The target is a protein from a Clostridiales bacterium that contains a ribosomal protein L7Ae/L30e/S12e/Gadd45 domain, and the sequence used here may cover only one domain of it. The binding site is a mostly helical surface on which hydrophobic side chains are bordered by polar and positively charged ones.

Target sequence: MNDQKVKGMIGLAVRARQAAAGSDACRILIRSGECGVLLIDSGTADNTRKKAEEMCERTGTPRRILPEGLIEAATGKSNMILGIRKGSFAEQILKESMNEE

The binder is a 121-residue nanobody (VHH) with this starting sequence: EVQLVESGGGLVQPGGSLRLSCAASGSIFGIYFMAWYRQAPGKGRELVAGIFSNGATYYADSVKGRFTISRDNAKNTLYLQMNSLRPEDTAVYYCAFESFGSEGGGNKEYWGQGTLVTVSS

Modelled complex:
Amino acid sequence: MNDQKVKGMIGLAVRARQAAAGSDACRILIRSGECGVLLIDSGTADNTRKKAEEMCERTGTPRRILPEGLIEAATGKSNMILGIRKGSFAEQILKESMNEE
Amino acid sequence: EVQLVESGGGLVQPGGSLRLSCAASGSIFGIYFMAWYRQAPGKGRELVAGIFSNGATYYADSVKGRFTISRDNAKNTLYLQMNSLRPEDTAVYYCAFESFGSEGGGNKEYWGQGTLVTVSS
């Protein structure tokens, strides 16, 4: 994963109003079927992360665990979870955040 | 310092067309996203259309099917073809390029001065 490119793309998504920040906004976005990817800071509390992951699994929403601090660096906010609307930004973030296994 | 220069704005009747151009005054390393934004009077700046370095595009819902973004990589020029223009498309249109930051820096943004598009009702 290229952290700098992913950070840049998250920032662009925020400026384009393609992002929902925080657990409640992300839940709404996922339930509407409009979430293209859910981004989760690796430092997120276990309970919060498990709830988000369960919702993603139930709905088939892609998710990514990102390095600690990357989302905050990209958004300027302390939110640990960020949802990206379906579309080009979510697709590009998915591509650039994929790790080789 | 590299500057972006927009051109092609003007006054047009509803239903008309305009083609905006954006050229960089020099080379910019690491461009990954090029876009057009617009700002109508009393409103915030919004992303209208964008193109990633791999060719993938984005369009705001309000312009889908009417606007086409394109790039000439050899000339480092960005275009916006605007068809079926409406009064609500009236705004100052800005060209913006996003590049990777230098080592240890954040991403860099390059912005043009803007070109006015007026669609008279």
């Amino acid at each position: 994963m290229n952290d700098q490119k992913v950070k840049g793309m998250i920032g662009l998504a925020v400026r384009a109003r393609q992002a929902a920040a925080g657990s409640d906004a992300c839940r709404i976005l996922i339930r509407s079927g409009e979430c293209g990817v859910l981004l989760i800071d690796s430092g997120t509390a276990d309970n919060t992360r498990k709830k988000a992951e369960e919702m993603c699994e139930r709905t088939g929403t892609p998710r990514r665990i990102l390095p600690e601090g990357l989302i905050e660096a990209a958004t300027g906010k302390s939110n640990m979870i960020l949802g990206i609307r379906k579309g080009s930004f979510a697709e590009q973030i998915l591509k650039e955040s994929m790790n080789e296994e | 310092e590299v500057q972006l220069v927009e051109s092609g704005g003007g006054l047009v009747q509803p239903g008309g067309s305009l083609r905006l151009s954006c050229a960089a005054s020099g080379s910019i390393f690491g461009i990954y996203f090029m876009a057009w934004y617009r700002q109508a009077p009393g409103k915030g700046r919004e992303l209208v259309a964008g193109i990633f370095s791999n060719g993938a595009t984005y369009y705001a819902d309000s312009v889908k099917g009417r606007f086409t973004i394109s790039r000439d990589n050899a000339k480092n020029t960005l275009y916006l073809q605007m068809n079926s223009l409406r009064p609500e498309d009236t705004a100052v249109y800005y060209c913006a390029f996003e590049s990777f930051g230098s080592e240890g820096g954040g991403n860099k943004e390059y912005w043009g001065q803007g070109t006015l598009v007026t669609v008279s009702s």

Residues are numbered sequentially along each chain, without an antibody numbering scheme. All structures and effects on binding described here are computed predictions, and none has been measured.

In the starting model, Tyr32 and Phe33 of CDR1, Leu47 of the framework, and Phe52 and Tyr58 of CDR2 gather around a hydrophobic patch formed by target Met9, Leu12 and Phe89. Binder Asn54 and Thr57 hydrogen-bond to target Gln92 and Ser88, respectively. In CDR3, Glu98 and Glu109 form salt bridges with target Arg15, while Phe100 rests against target Lys5. Each mutant is built on the current lead, initially this starting design, and compared with it.

## Mutant 1: F33L

The CDR1 change F33L is predicted to be severely damaging. Binder Phe33 lies against target Leu12 and Phe89, and with leucine in its place the nanobody cannot be positioned reliably. Leucine is hydrophobic too, so the result suggests that this spot needs the size or flat face of an aromatic ring.

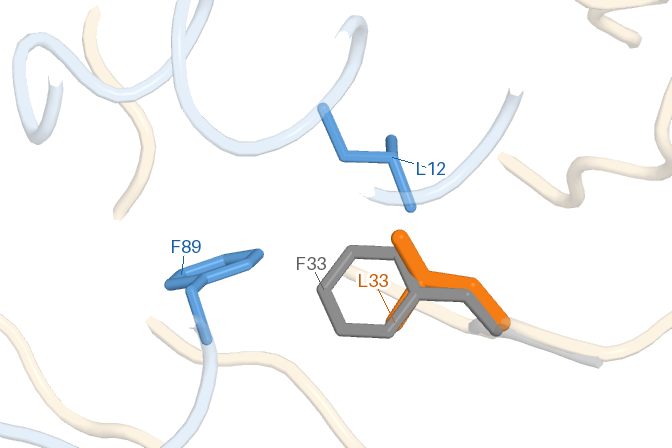
F33L is laid onto the earlier design's pose, with the old side chain in gray, the new one in orange, and target Leu12 and Phe89 in blue. Throughout, dashed lines are the polar contacts of just the one model drawn; only those that persist from model to model count as bonds in the text.

## Mutant 2: G105E

G105E in CDR3 leaves computed binding essentially unchanged. Binder Gly105 only grazes target Gln4, and the glutamate finds no lasting partner, which may explain why the added charge brings nothing. Binder Phe52 also loses its contact with target Ser88, at no evident cost. The change is not kept.

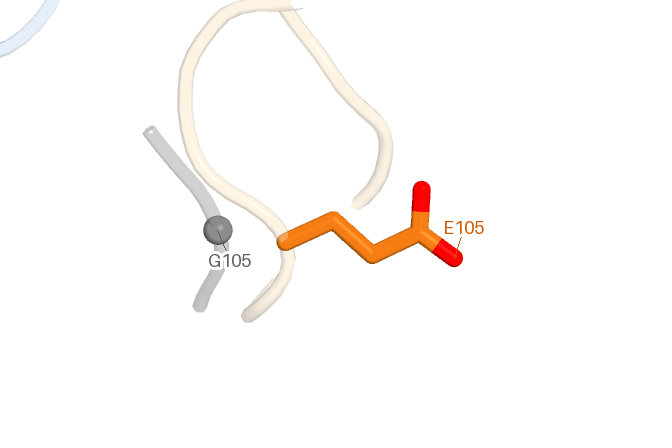
G105E is shown with no target residue near enough to draw.

## Mutant 3: F33P

With F33P, computed binding goes down sharply. The ring that covered target Leu12 and Phe89 is gone, and no dependable complex emerges. Proline probably cannot span these residues, and it may also distort the binder's backbone. Phe33 stays.

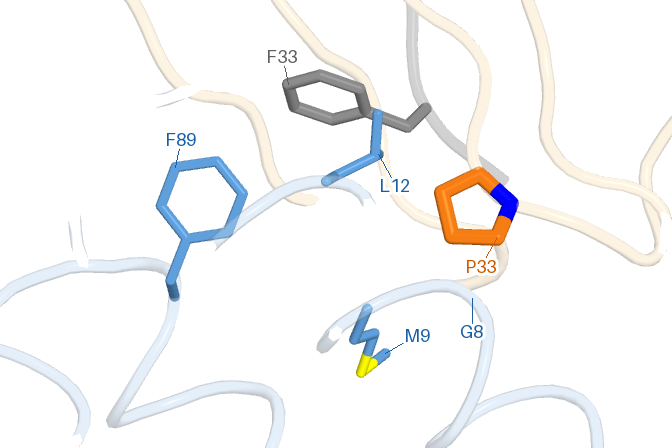
F33P is shown beside target Gly8, Met9, Leu12 and Phe89.

## Mutant 4: Y58L

The CDR2 mutant Y58L underperforms in silico by a wide margin and is discarded. Binder Tyr58 presses against target Phe89, whereas the leucine mutant has no well-defined binding mode. A likely reason is that a shorter, branched side chain cannot reproduce the contact between two aromatic rings.

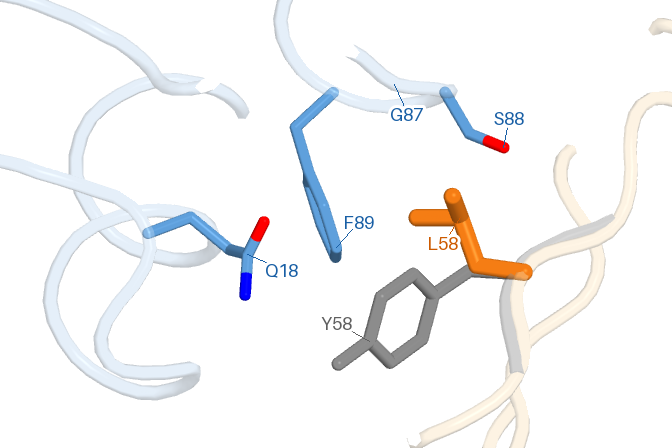
Y58L is overlaid on the earlier design's pose, near target Gln18, Gly87, Ser88 and Phe89.

## Mutant 5: A56S

The predicted effect of A56S in CDR2 is negative. Binder Ala56 makes only glancing contact with target Gln92, yet the placement of the serine mutant is uncertain. So marginal a contact does not explain the loss. The starting design remains the current lead.

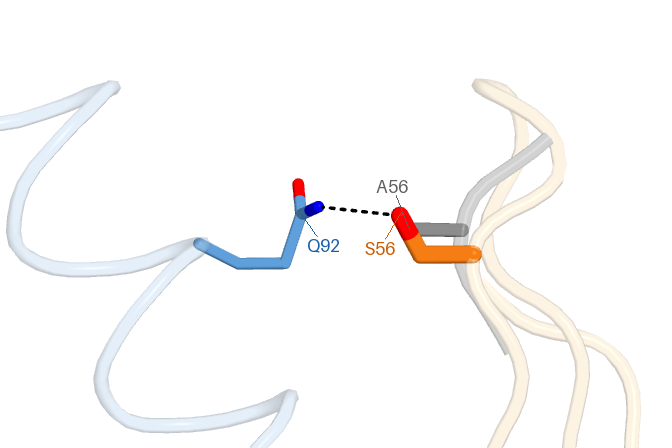
A56S is shown next to target Gln92.

## Mutant 6: F52Y

F52Y in CDR2 is predicted to be highly damaging and is not adopted. Binder Phe52 nestles among target Ser88, Phe89 and Gln92, but the tyrosine mutant yields no trustworthy arrangement. Tyrosine adds only a hydroxyl, so there may be too little room at the ring tip, or no partner for a buried polar group.

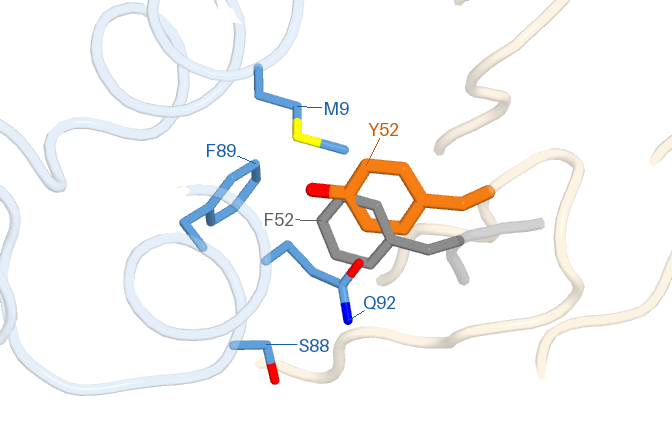
F52Y is shown among target Met9, Ser88, Phe89 and Gln92.

## Mutant 7: Y32F

The CDR1 mutant Y32F outperforms the current lead in silico. Binder Tyr32 contacts target Gly8, Met9 and Leu12, and phenylalanine retains Met9 and Leu12 without gaining a new partner. Removing the hydroxyl plausibly lowers the cost of burying the ring against these nonpolar side chains. This mutant becomes the current lead.

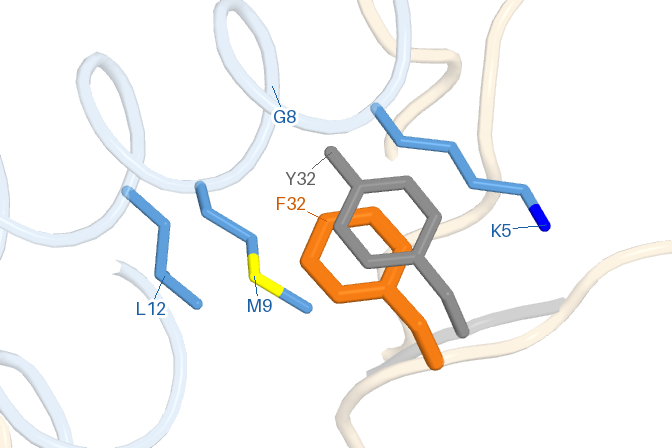
Y32F is shown with target Lys5, Gly8, Met9 and Leu12.

## Mutant 8: E98D

Computed binding goes down steeply when the CDR3 change E98D is added to Y32F. Binder Glu98 forms a salt bridge with target Arg15, while the aspartate mutant cannot be placed with any certainty. Aspartate keeps the charge but is one methylene shorter, which suggests that reach matters here and that charge alone is insufficient. Glu98 is retained.

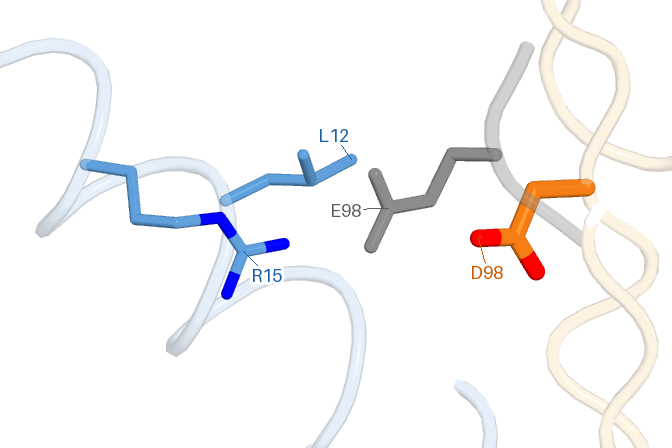
E98D is shown near target Leu12 and Arg15.

## Mutant 9: F33M

F33M has a strongly negative predicted effect and is dropped. The contacts of binder Phe33 with target Leu12 and Phe89 give way to a poorly defined complex. Flexible, hydrophobic methionine thus fails as leucine and proline do, strengthening the inference that the shape of the ring matters.

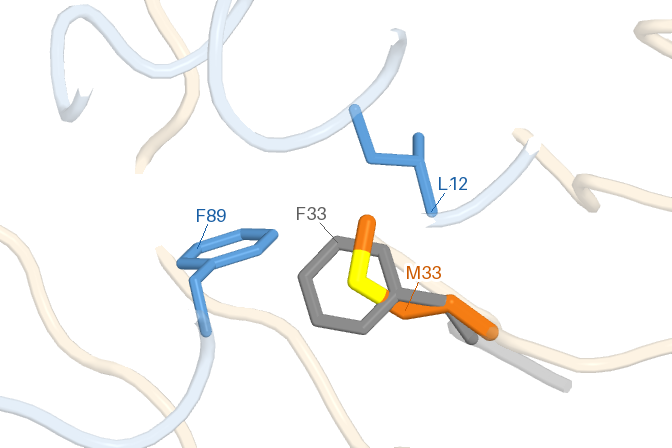
F33M is shown against target Leu12 and Phe89.

## Mutant 10: S99K

With S99K in CDR3, computed binding goes up substantially. Neither serine nor lysine at this position holds a stable contact with the target, and the gains appear in neighboring residues. Binder Phe100 now lies against target Gly8, and binder Gly101 and Ser102 form backbone hydrogen bonds with target Gln4.

The lysine therefore seems to act indirectly, perhaps by favoring a loop conformation that fits the target's N-terminal helix. Y32F/S99K becomes the current lead.

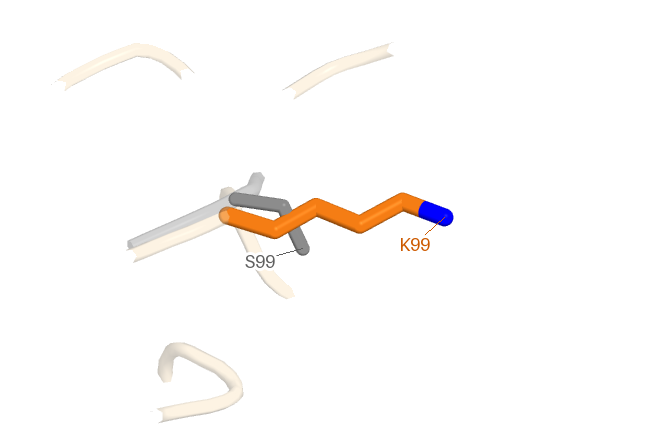
S99K is shown with no target residue within drawing range.

## Mutant 11: Y58F

Y58F is predicted to be tolerated, with no clear gain. In the current lead, binder Tyr58 contacts target Gln18 and Phe89 and also hydrogen-bonds to Gln18. Phenylalanine gives up that bond but still touches both residues, and binder Phe52 picks up target Met9. Set beside Y58L, this implies that the ring matters more than the hydroxyl. The change is not carried forward.

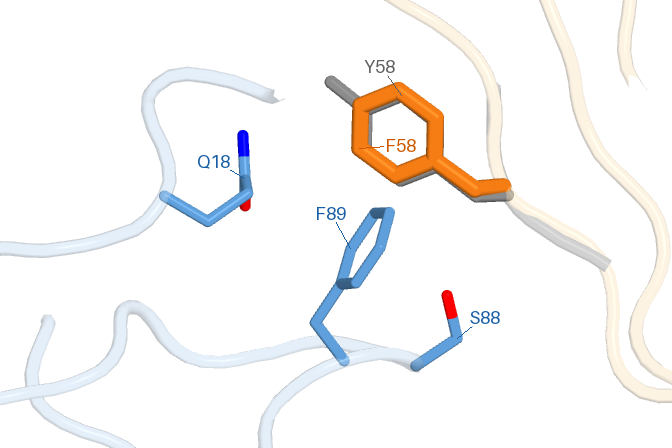
Y58F is shown with target Gln18, Ser88 and Phe89.

## Mutant 12: G105E

On the Y32F/S99K background, the predicted effect of G105E is neutral. Binder Gly105 now makes backbone hydrogen bonds to target Gln4 and Lys7, and glutamate preserves them. Such bonds need no particular side chain, which probably accounts for the indifference. The current lead keeps its glycine.

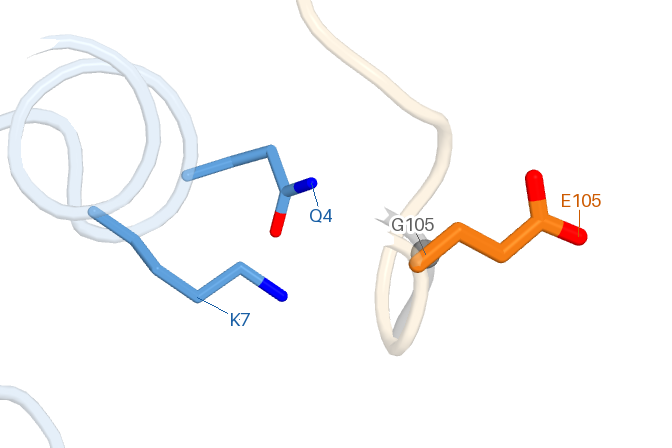
G105E is shown alongside target Gln4 and Lys7.

## Mutant 13: F100W

The CDR3 mutant F100W underperforms heavily in silico and is set aside. Tryptophan contacts target Lys5, Gly8 and Met9 just as phenylalanine does, and binder Phe52 gains target Met9. However, the backbone hydrogen bonds from binder Gly101 to target Gln4 and from binder Gly105 to target Lys7 disappear. The bulkier indole may push the loop out of its close fit with the helix.

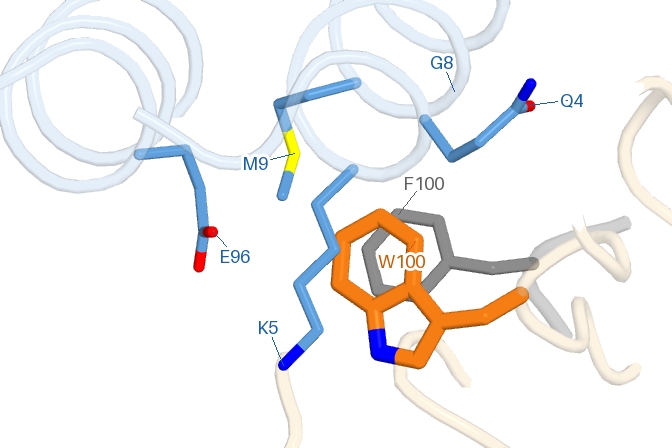
F100W is shown with target Gln4, Lys5, Gly8, Met9 and Glu96.

## Mutant 14: E98M

Computed binding holds about level with E98M. Binder Glu98 both leans on target Leu12 and pairs with target Arg15, and methionine keeps only the Leu12 contact. Elsewhere, binder Phe52 gains target Met9, and binder Tyr58 loses its hydrogen bond to target Gln18.

The salt bridge therefore appears dispensable if a long side chain still fills the space beside Leu12, a reading that also fits the failure of the shorter aspartate. The current lead is unchanged.

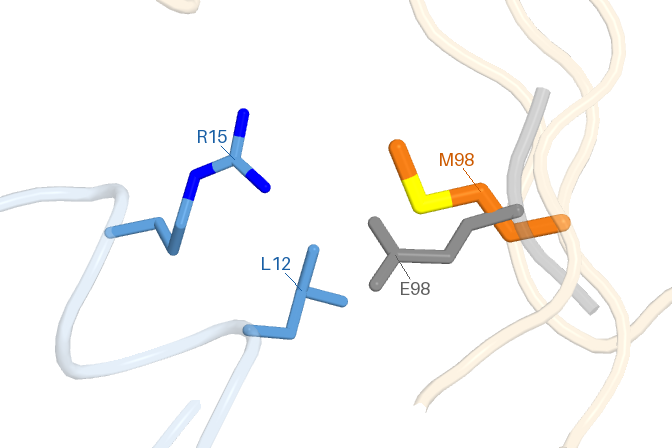
E98M is shown beside target Leu12 and Arg15.

## Mutant 15: F52Y

Introduced into Y32F/S99K, F52Y has a large negative predicted effect and is rejected. Binder Phe52 still sits against target Ser88, Phe89 and Gln92, and tyrosine again leaves the complex unresolved. The added CDR3 contacts apparently cannot compensate for a hydroxyl at this position.

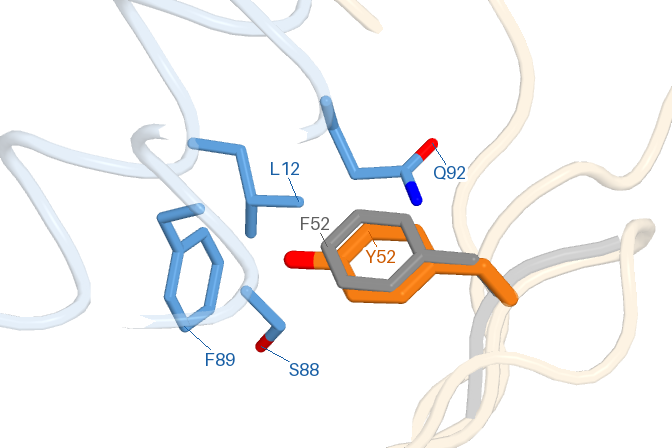
F52Y is superimposed on the earlier design's pose, with target Leu12, Ser88, Phe89 and Gln92.

## Mutant 16: T57I

The CDR2 change T57I is predicted to be tolerated but offers no advantage, so it is not kept. The backbone hydrogen bond between binder Thr57 and target Ser88 fades to a light touch with isoleucine, while binder Phe52 gains target Met9. Either the bond contributes little or the new packing offsets its loss.

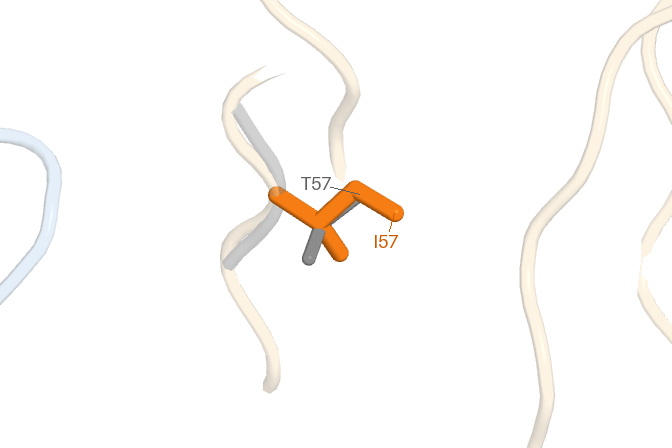
T57I is shown without target residues, as none lies close enough to draw.

## Mutant 17: E98G

E98G sends computed binding far down and is not retained. Glycine removes the side chain that met target Leu12 and Arg15, and no reliable binding mode remains. Since uncharged methionine is tolerated, the likelier cause is lost packing, possibly compounded by extra flexibility at the base of CDR3.

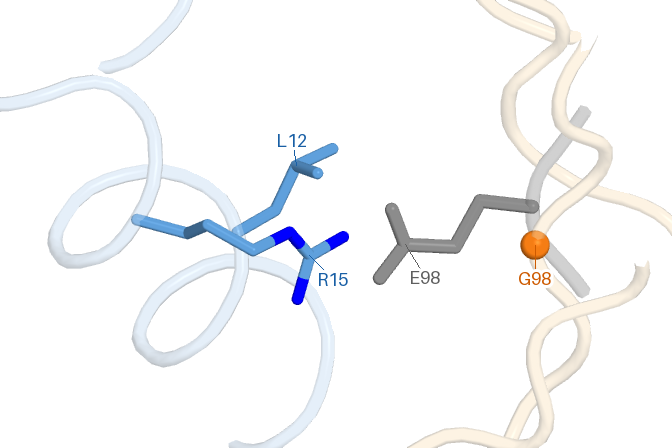
E98G is shown with target Leu12 and Arg15.

## Mutant 18: F52M

The F52M mutant greatly underperforms the current lead in silico. Methionine keeps the contacts with target Phe89 and Gln92 and trades target Ser88 for Met9, an exchange that hardly explains so large a drop. A flexible chain may simply fill this space less well than a rigid ring. Together with F52Y, the result points to a narrow preference for phenylalanine.

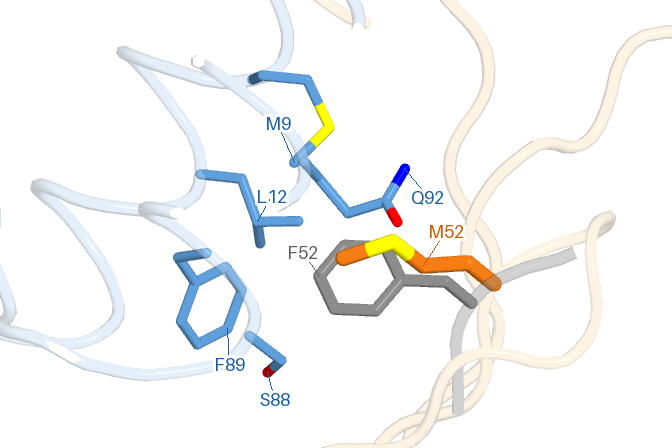
F52M is shown among target Met9, Leu12, Ser88, Phe89 and Gln92.

## Final design and target preferences

The best design overall is Y32F/S99K, which has a confidently modelled interface and far outperforms the starting nanobody in silico.

Final sequence: EVQLVESGGGLVQPGGSLRLSCAASGSIFGIFFMAWYRQAPGKGRELVAGIFSNGATYYADSVKGRFTISRDNAKNTLYLQMNSLRPEDTAVYYCAFEKFGSEGGGNKEYWGQGTLVTVSS

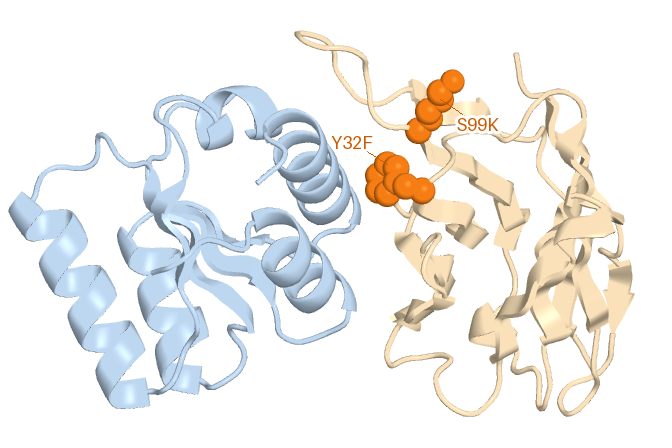
The whole final complex is shown with the target in pale blue, the binder in pale orange, and the side chains that differ from the start as orange spheres.

The predictions favor a binder that covers target Met9, Leu12 and Phe89 with aromatic rings. Among the residues tried, phenylalanine is preferred at binder positions 32, 33 and 52, while position 58 accepts tyrosine or phenylalanine. Position 98 appears to need a side chain long enough to reach target Leu12, and either glutamate or methionine serves.

They also favor a CDR3 that lies closely along the target's N-terminal helix, with binder Phe100 against target Lys5, Gly8 and Met9 and backbone hydrogen bonds to target Gln4 and Lys7. Lysine at binder position 99 is predicted to be highly advantageous, apparently by supporting this fit. Binder positions 57 and 105 tolerate the changes tried but gain nothing from them.

By the same predictions, the changes to avoid in the binder are nonaromatic replacements at 33, 52 or 58, an added hydroxyl at 52 or 56, a shortened side chain at 98, and a larger ring at 100.